# Side-chain swaps in a minibinder against Hook3

The target was the calponin-homology domain of mouse Protein Hook homolog 3 (Hook3).

Target sequence: VELCESLLTWIQTFNVDAPCQTAEDLTNGVVMSQVLQKIDPVYFDDNWLNRIKTEVGDNWRLKISNLKKILKGILDYNHEILGQQINDFTLPDVNLIGEHSDAAELGRMLQLILGCA

Starting binder: SLEYILQRMDAMLYELLELLKKIAASGDKKKAKAADKLADVAFDYAADEDFVKFKKEFDKVEAIKNSL

The predicted pose of the binder on its target:
Amino acid sequence: VELCESLLTWIQTFNVDAPCQTAEDLTNGVVMSQVLQKIDPVYFDDNWLNRIKTEVGDNWRLKISNLKKILKGILDYNHEILGQQINDFTLPDVNLIGEHSDAAELGRMLQLILGCA
Amino acid sequence: SLEYILQRMDAMLYELLELLKKIAASGDKKKAKAADKLADVAFDYAADEDFVKFKKEFDKVEAIKNSL
């Protein structure tokens, strides 16, 4: 029930440059992308990070665009580096995260990021 | 180059949102709804890095804006 809050606390330990005080702060994907780069800076390099939009504001379409790129990166990392395939039925709904700030789906996304560490 | 095309497409996403804003401000609810649906498709093509299909949908939204 409080999975999202626990994972938010874990995210905060990375001391990234972008705001991550609340779950809402994570929904634009910027903090997630910076955490992934800290986890594996060779795979999640500057070229990968440059595709994440930082001038997003409250625009849900831009949030979803970022989240889709991040999810693809996570899936590719699991396949190419960890030798794993993530089950399609367990994938987070990035539309609900970006459009509605859905905490349960955000928690699912953060669990996948934890799995890359 | 692929990087140039992708950077151009990313910039066009911001332009697309400005087009939607202008169409919504017109008060024409039918055109605004049509443009929103086309923009959703355009964003999907952008996520697939398909610039050709993205631009085709972008141009349709621009045509709606020009029709105001």

All structures and effects on binding here are a computer model's best guesses, not measurements.

## 1. Glu49→Asp

Glu49, in a binder loop, formed a salt bridge with the target's Arg51. When Glu49→Asp was applied, predicted binding strengthened greatly, and the swap was kept.

Asp49 bridged both Arg51 and Lys69 of the target, and the binder's Ala47 backbone gained a hydrogen bond to Lys69. The shorter side chain probably placed its negative charge where both positive partners could share it.

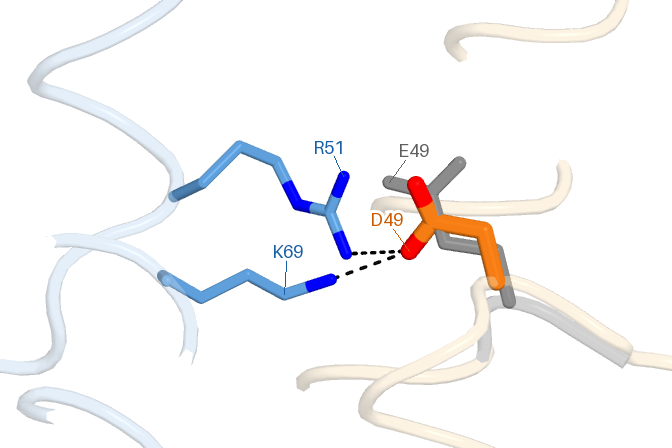
Glu49→Asp, with the old side chain in gray, the new one in orange, and target Arg51 and Lys69 in blue. These views use one predicted model apiece and draw its polar contacts as dashes; the description keeps to bonds found in a majority of the models.

## 2. Asp10→Glu

Asp10, on the binder's first helix, made salt bridges with target Arg51 and Lys53. Had Asp10→Glu been adopted, the target would have been held far more weakly, according to the prediction.

Glu10 bridged only Lys53, and binder Ala47 lost its hydrogen bond to target Lys69. Since the charge was unchanged, the extra length was the likely problem.

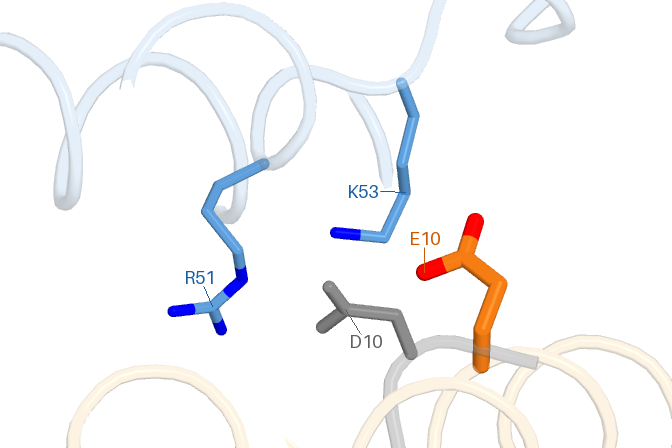
Asp10→Glu beside target Arg51 and Lys53.

## 3. Ala39→Val

Ala39, on the binder's second helix, only grazed target Arg61. Compared with the best design so far, the mutant carrying Ala39→Val showed a gain in predicted affinity, so Val39 was carried forward with Asp49.

Valine rested against Arg61, although binder Leu17 lost touch with target Asn59. The two added methyl groups plausibly filled a gap beside the arginine's hydrocarbon stem.

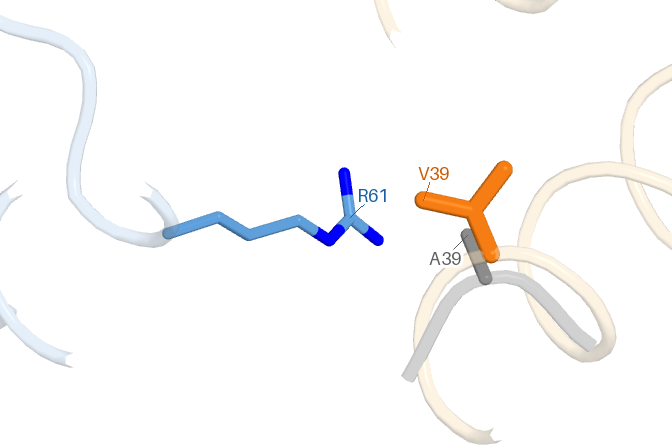
Ala39→Val beside target Arg61.

## 4. Ala24→His

Ala24, on the binder's first helix, had no lasting contact with the target. The predicted change in binding for Ala24→His was essentially none, and alanine stayed.

Histidine found no steady partner either, suggesting that the position lay outside the interface.

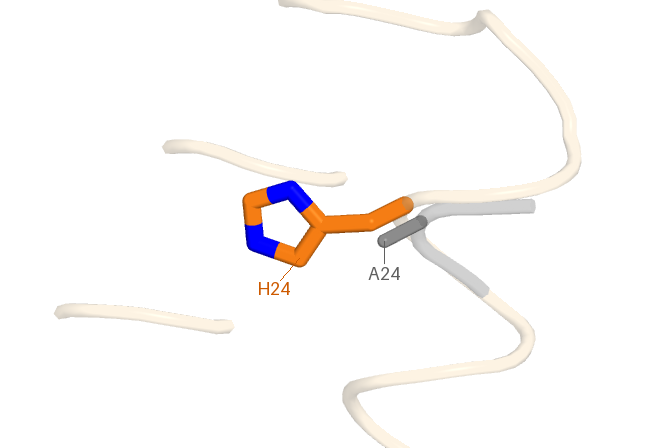
Ala24→His, with no target residue near enough to draw.

## 5. Asp49→Glu

The binder's loop residue Asp49 paired with target Arg51 and Lys69. With the reversal Asp49→Glu, the binder was predicted to bind less avidly, and aspartate was retained.

Glutamate again reached only Arg51, supporting the idea that the shorter acid was better placed to engage both charges.

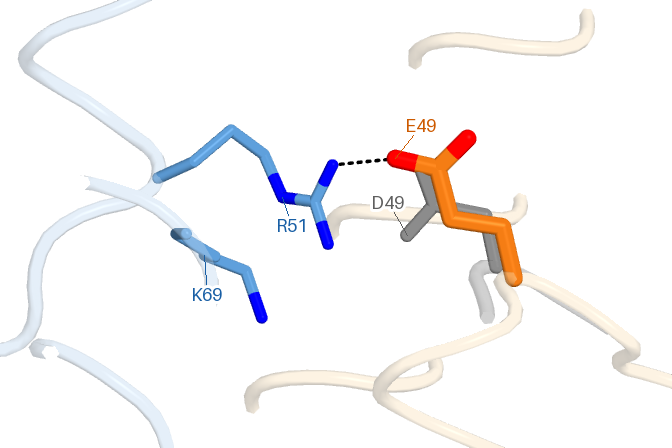
Asp49→Glu beside target Arg51 and Lys69.

## 6. Asp10→Ala

Binder Asp10 now lay against target Arg51 and Lys53 and formed salt bridges with both. For the Asp10→Ala mutant, binding was expected to fall far below that of the best design so far, and the swap was dropped.

The model could not place this binder reliably, so no new contacts could be read. Removing the carboxylate probably took away a central anchor.

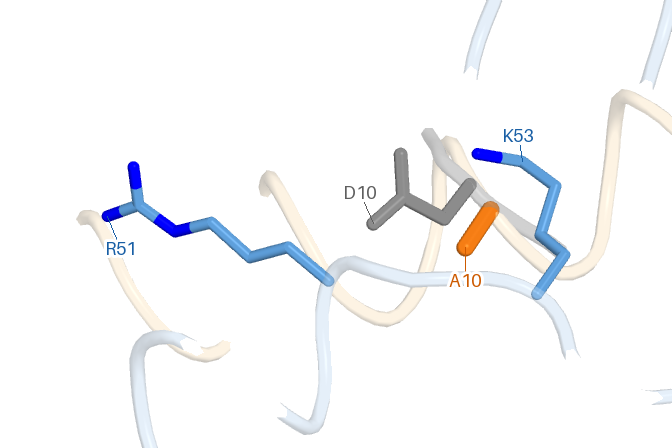
Asp10→Ala with target Arg51 and Lys53.

## 7. Asp40→Met

Asp40, on the binder's second helix, formed a salt bridge with target Arg61. When Asp40→Met was applied, modelled binding weakened sharply, and the mutant was set aside.

Methionine leaned on target Trp60 instead, and binder Val39 lost its contact with Arg61. A new hydrophobic contact apparently could not replace a polar partner for the arginine.

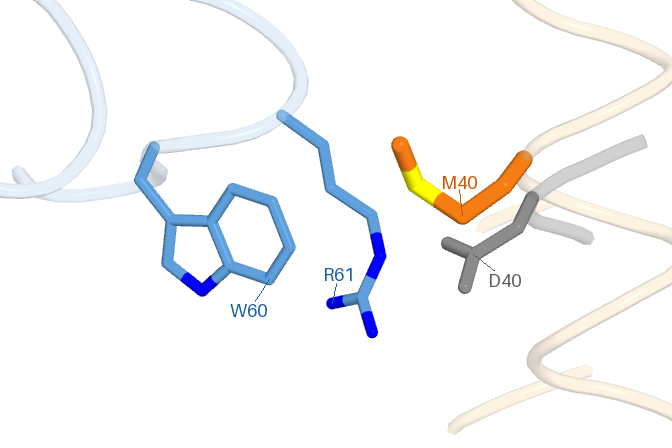
Asp40→Met beside target Trp60 and Arg61.

## 8. Leu6→Trp

Leu6, on the binder's first helix, nestled against target Arg51. Adopting Leu6→Trp was predicted to loosen the hold on the target, so leucine remained.

Tryptophan touched the same arginine, leaving the loss unexplained by the contacts. Its large, rigid ring may simply have fitted less well.

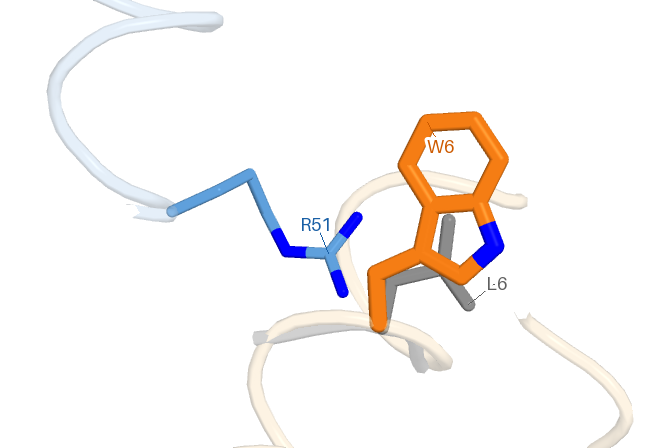
Leu6→Trp beside target Arg51.

## 9. Met9→Val

Met9, on the binder's first helix, made only glancing contact with target Arg51. Against the best design so far, the binder carrying Met9→Val showed a large loss of predicted affinity and was discarded.

Valine had no steady target contact. Binder Asp10 also lost its salt bridge to Arg51, while binder Tyr14 and Phe43 came away from target Lys53 and Ser65, respectively. Valine is short, β-branched and less suited to helices than methionine, so here it may have shifted the scaffold supporting those residues.

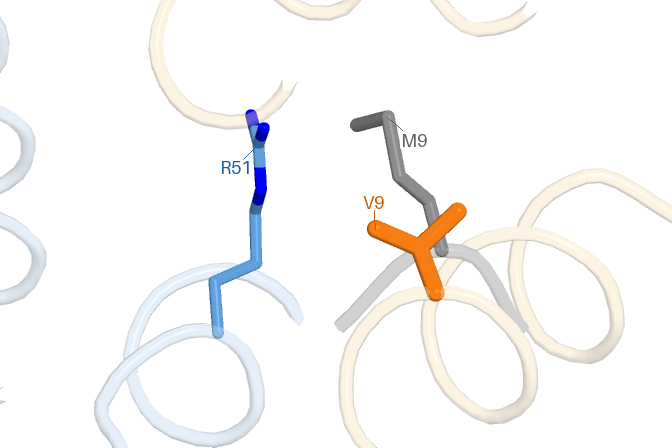
Met9→Val near target Arg51.

## 10. Asp40→Gln

Binder Asp40 still formed its salt bridge with target Arg61. The computed change in binding for Asp40→Gln was negligible, and the swap was not taken up.

Glutamine hydrogen-bonded to Arg61, while binder Phe43 lost contact with target Ser65. Alongside the methionine result, this suggested that a polar bond to the arginine mattered more than a full negative charge.

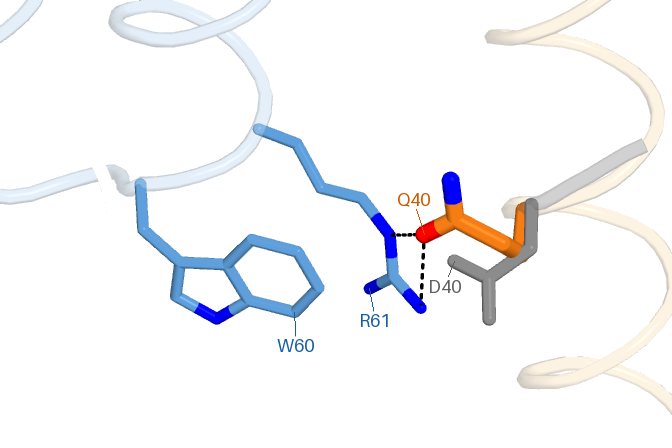
Asp40→Gln beside target Trp60 and Arg61.

## 11. Glu3→Val

Glu3, near the start of the binder's first helix, hydrogen-bonded to target Asn47. With Glu3→Val, the binder was expected to bind less avidly, so glutamate stayed.

Valine made no lasting contact with the target. Its nonpolar side chain could not accept a hydrogen bond from the asparagine, which likely explained the decline.

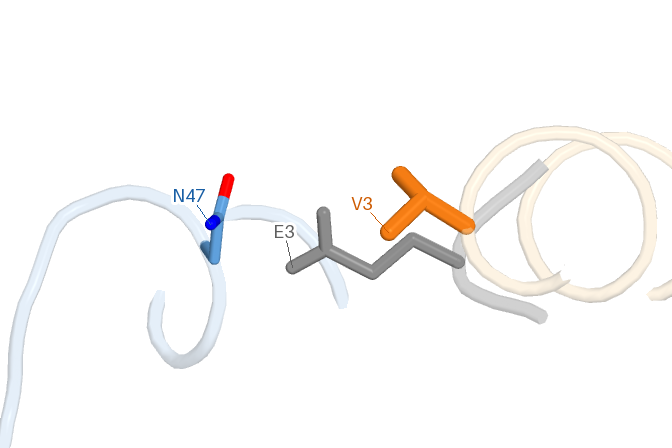
Glu3→Val near target Asn47.

## 12. Asp10→Glu with Val39 present

Binder Asp10, packed against and paired with target Arg51 and Lys53, was again swapped for glutamate, now in the design containing Val39. Binding was expected to decrease relative to the best design so far, and Asp10 was kept.

This time Glu10 bridged target Arg51, Lys53 and Lys69, but aspartate's close packing was gone, and binder Phe43 left target Ser65. A snug fit seemed to count for more than an additional salt bridge.

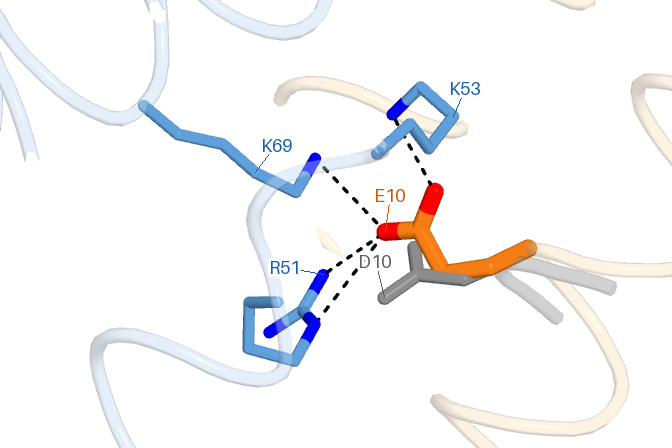
Asp10→Glu beside target Arg51, Lys53 and Lys69.

## 13. Val39→Tyr

Val39, on the binder's second helix, sat against target Arg61. When Val39→Tyr was applied, predicted binding weakened greatly, and valine was retained.

No trustworthy arrangement of the complex emerged. A space that suited valine better than alanine was probably too small for an aromatic ring.

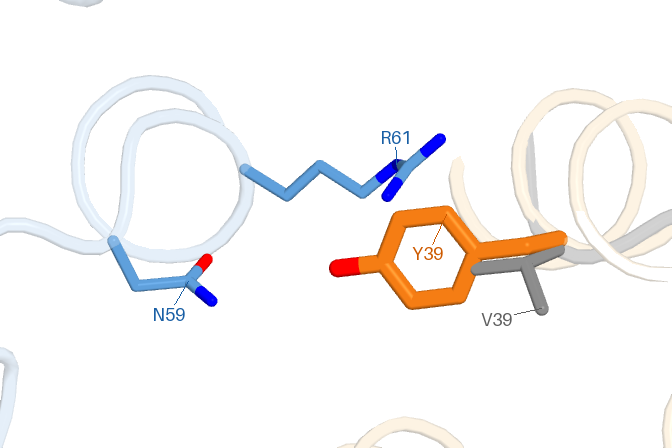
Val39→Tyr laid onto the earlier design's pose, with target Asn59 and Arg61.

## 14. Tyr14→Phe

Tyr14, on the binder's first helix, touched target Lys53, Glu55 and Leu62 and hydrogen-bonded to the Glu55 backbone. Had Tyr14→Phe been adopted, the modelled hold on the target would have been weaker.

Phenylalanine still met Lys53 and Leu62 but lost both interactions with Glu55. The tyrosine hydroxyl presumably tethered the ring to that target loop.

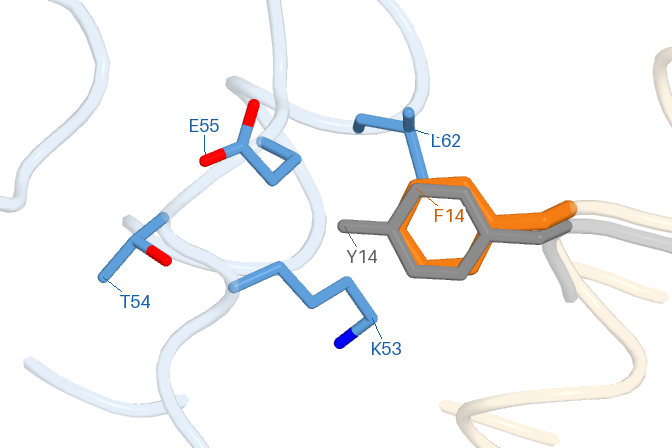
Tyr14→Phe among target Lys53, Thr54, Glu55 and Leu62.

## 15. Phe43→Glu

Phe43, on the binder's second helix, covered target Arg61, Leu62 and Ser65. Compared with the best design so far, the Phe43→Glu mutant showed a steep loss of computed affinity and was not kept.

Glu43 instead lay against target Lys68 and formed a salt bridge with it. Binder Asp40 gained a backbone hydrogen bond to that lysine, and binder Leu17 and Leu20 met Arg61. However, binder Asp10 no longer packed against target Lys53, and binder Tyr14 lost both links to target Glu55. Without the ring, the binder appeared to settle into a less favorable position.

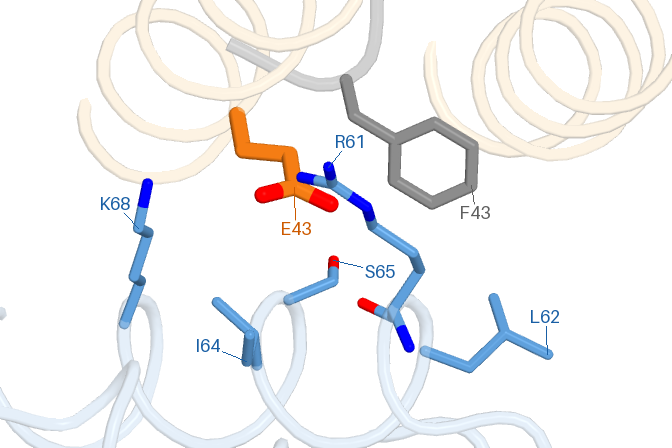
Phe43→Glu among target Arg61, Leu62, Ile64, Ser65 and Lys68.

## 16. Asp10→Trp

Binder Asp10 engaged target Arg51 and Lys53 through both packing and charge. The predicted change in binding for Asp10→Trp was a large decrease, and the swap was rejected.

The mutant's placement on the target was too uncertain to interpret. Tryptophan removed the charge and probably crowded the site as well.

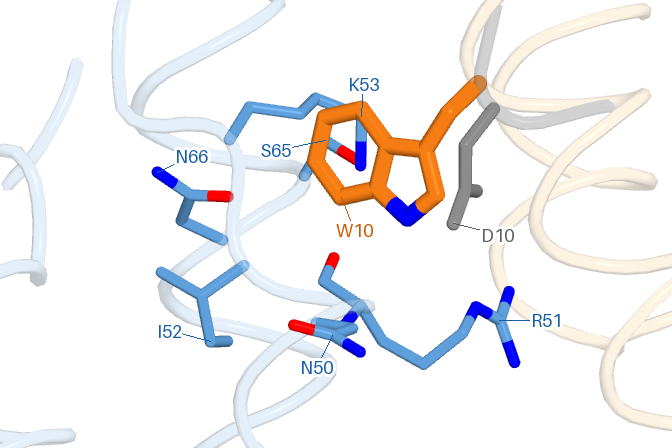
Asp10→Trp laid onto the earlier design's pose, with target Asn50, Arg51, Ile52, Lys53, Ser65 and Asn66.

## 17. Asp10→Gln

Asp10→Gln put a neutral amide in place of the binder acid that bridged target Arg51 and Lys53. Binding was expected to drop far below that of the best design so far, and aspartate stayed.

Glutamine touched Arg51 and hydrogen-bonded to the target backbone at Asn50 and Arg51, but both salt bridges disappeared. Unlike at binder position 40, hydrogen bonding seemed a poor substitute for charge.

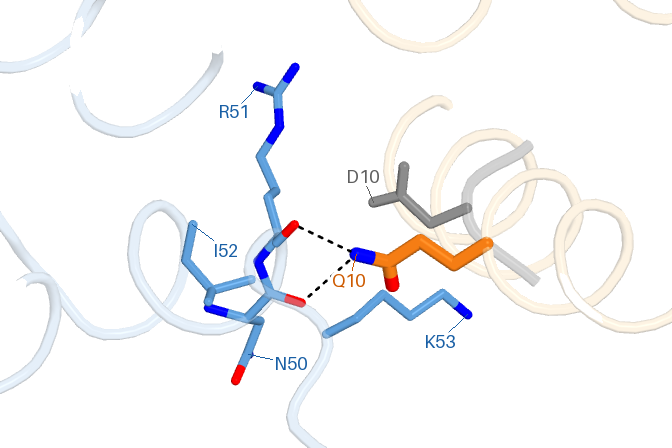
Asp10→Gln beside target Asn50, Arg51, Ile52 and Lys53.

## The resulting design

The best design overall carried Ala39→Val + Glu49→Asp. It was predicted to bind far better than the starting binder, with a confidently modelled interface.

Final binder: SLEYILQRMDAMLYELLELLKKIAASGDKKKAKAADKLVDVAFDYAADDDFVKFKKEFDKVEAIKNSL

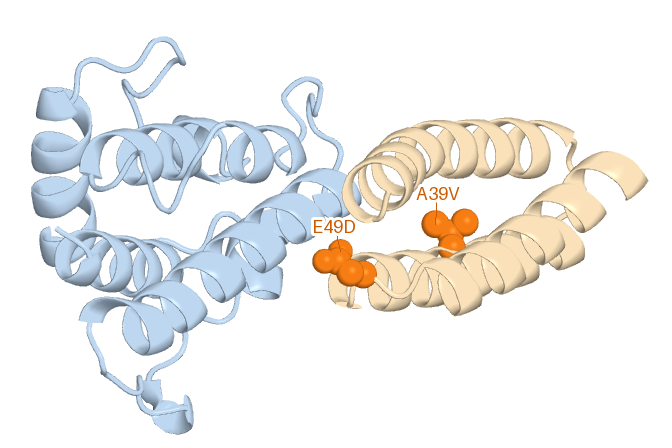
The whole final complex, with the target in pale blue, the binder in pale orange and the side chains from Ala39→Val + Glu49→Asp as orange spheres.

## What the target wants from a binder

The predictions favored short acids facing the target's positive charges: binder Asp10 against Arg51 and Lys53, and binder Asp49 against Arg51 and Lys69. Binder position 40 needed a polar partner for target Arg61, either aspartate or glutamine, and position 3 did better with glutamate's hydrogen bond to target Asn47.

For packing, they favored binder Leu6 on target Arg51, a medium-sized Val39 on target Arg61, and the Phe43 ring over target Arg61, Leu62 and Ser65. Binder Tyr14 benefited from its hydroxyl bond to the target's Glu55 backbone, and Met9 apparently gave indirect support.

Other modelled contacts went untested. Binder Leu13 and Leu17 touched target Lys53 and Leu62, respectively, and binder Asp36 and Asp44 likewise paired with target Arg61 and Lys68. The backbones of binder Ala46 and Ala47 hydrogen-bonded to target Lys69.

On the binder, the predictions argued against lengthening or neutralizing Asp10, lengthening Asp49, placing bulky rings at 6 or 39, making 3 or 40 nonpolar, putting valine at 9, removing the Tyr14 hydroxyl, or trading the Phe43 ring for an acid.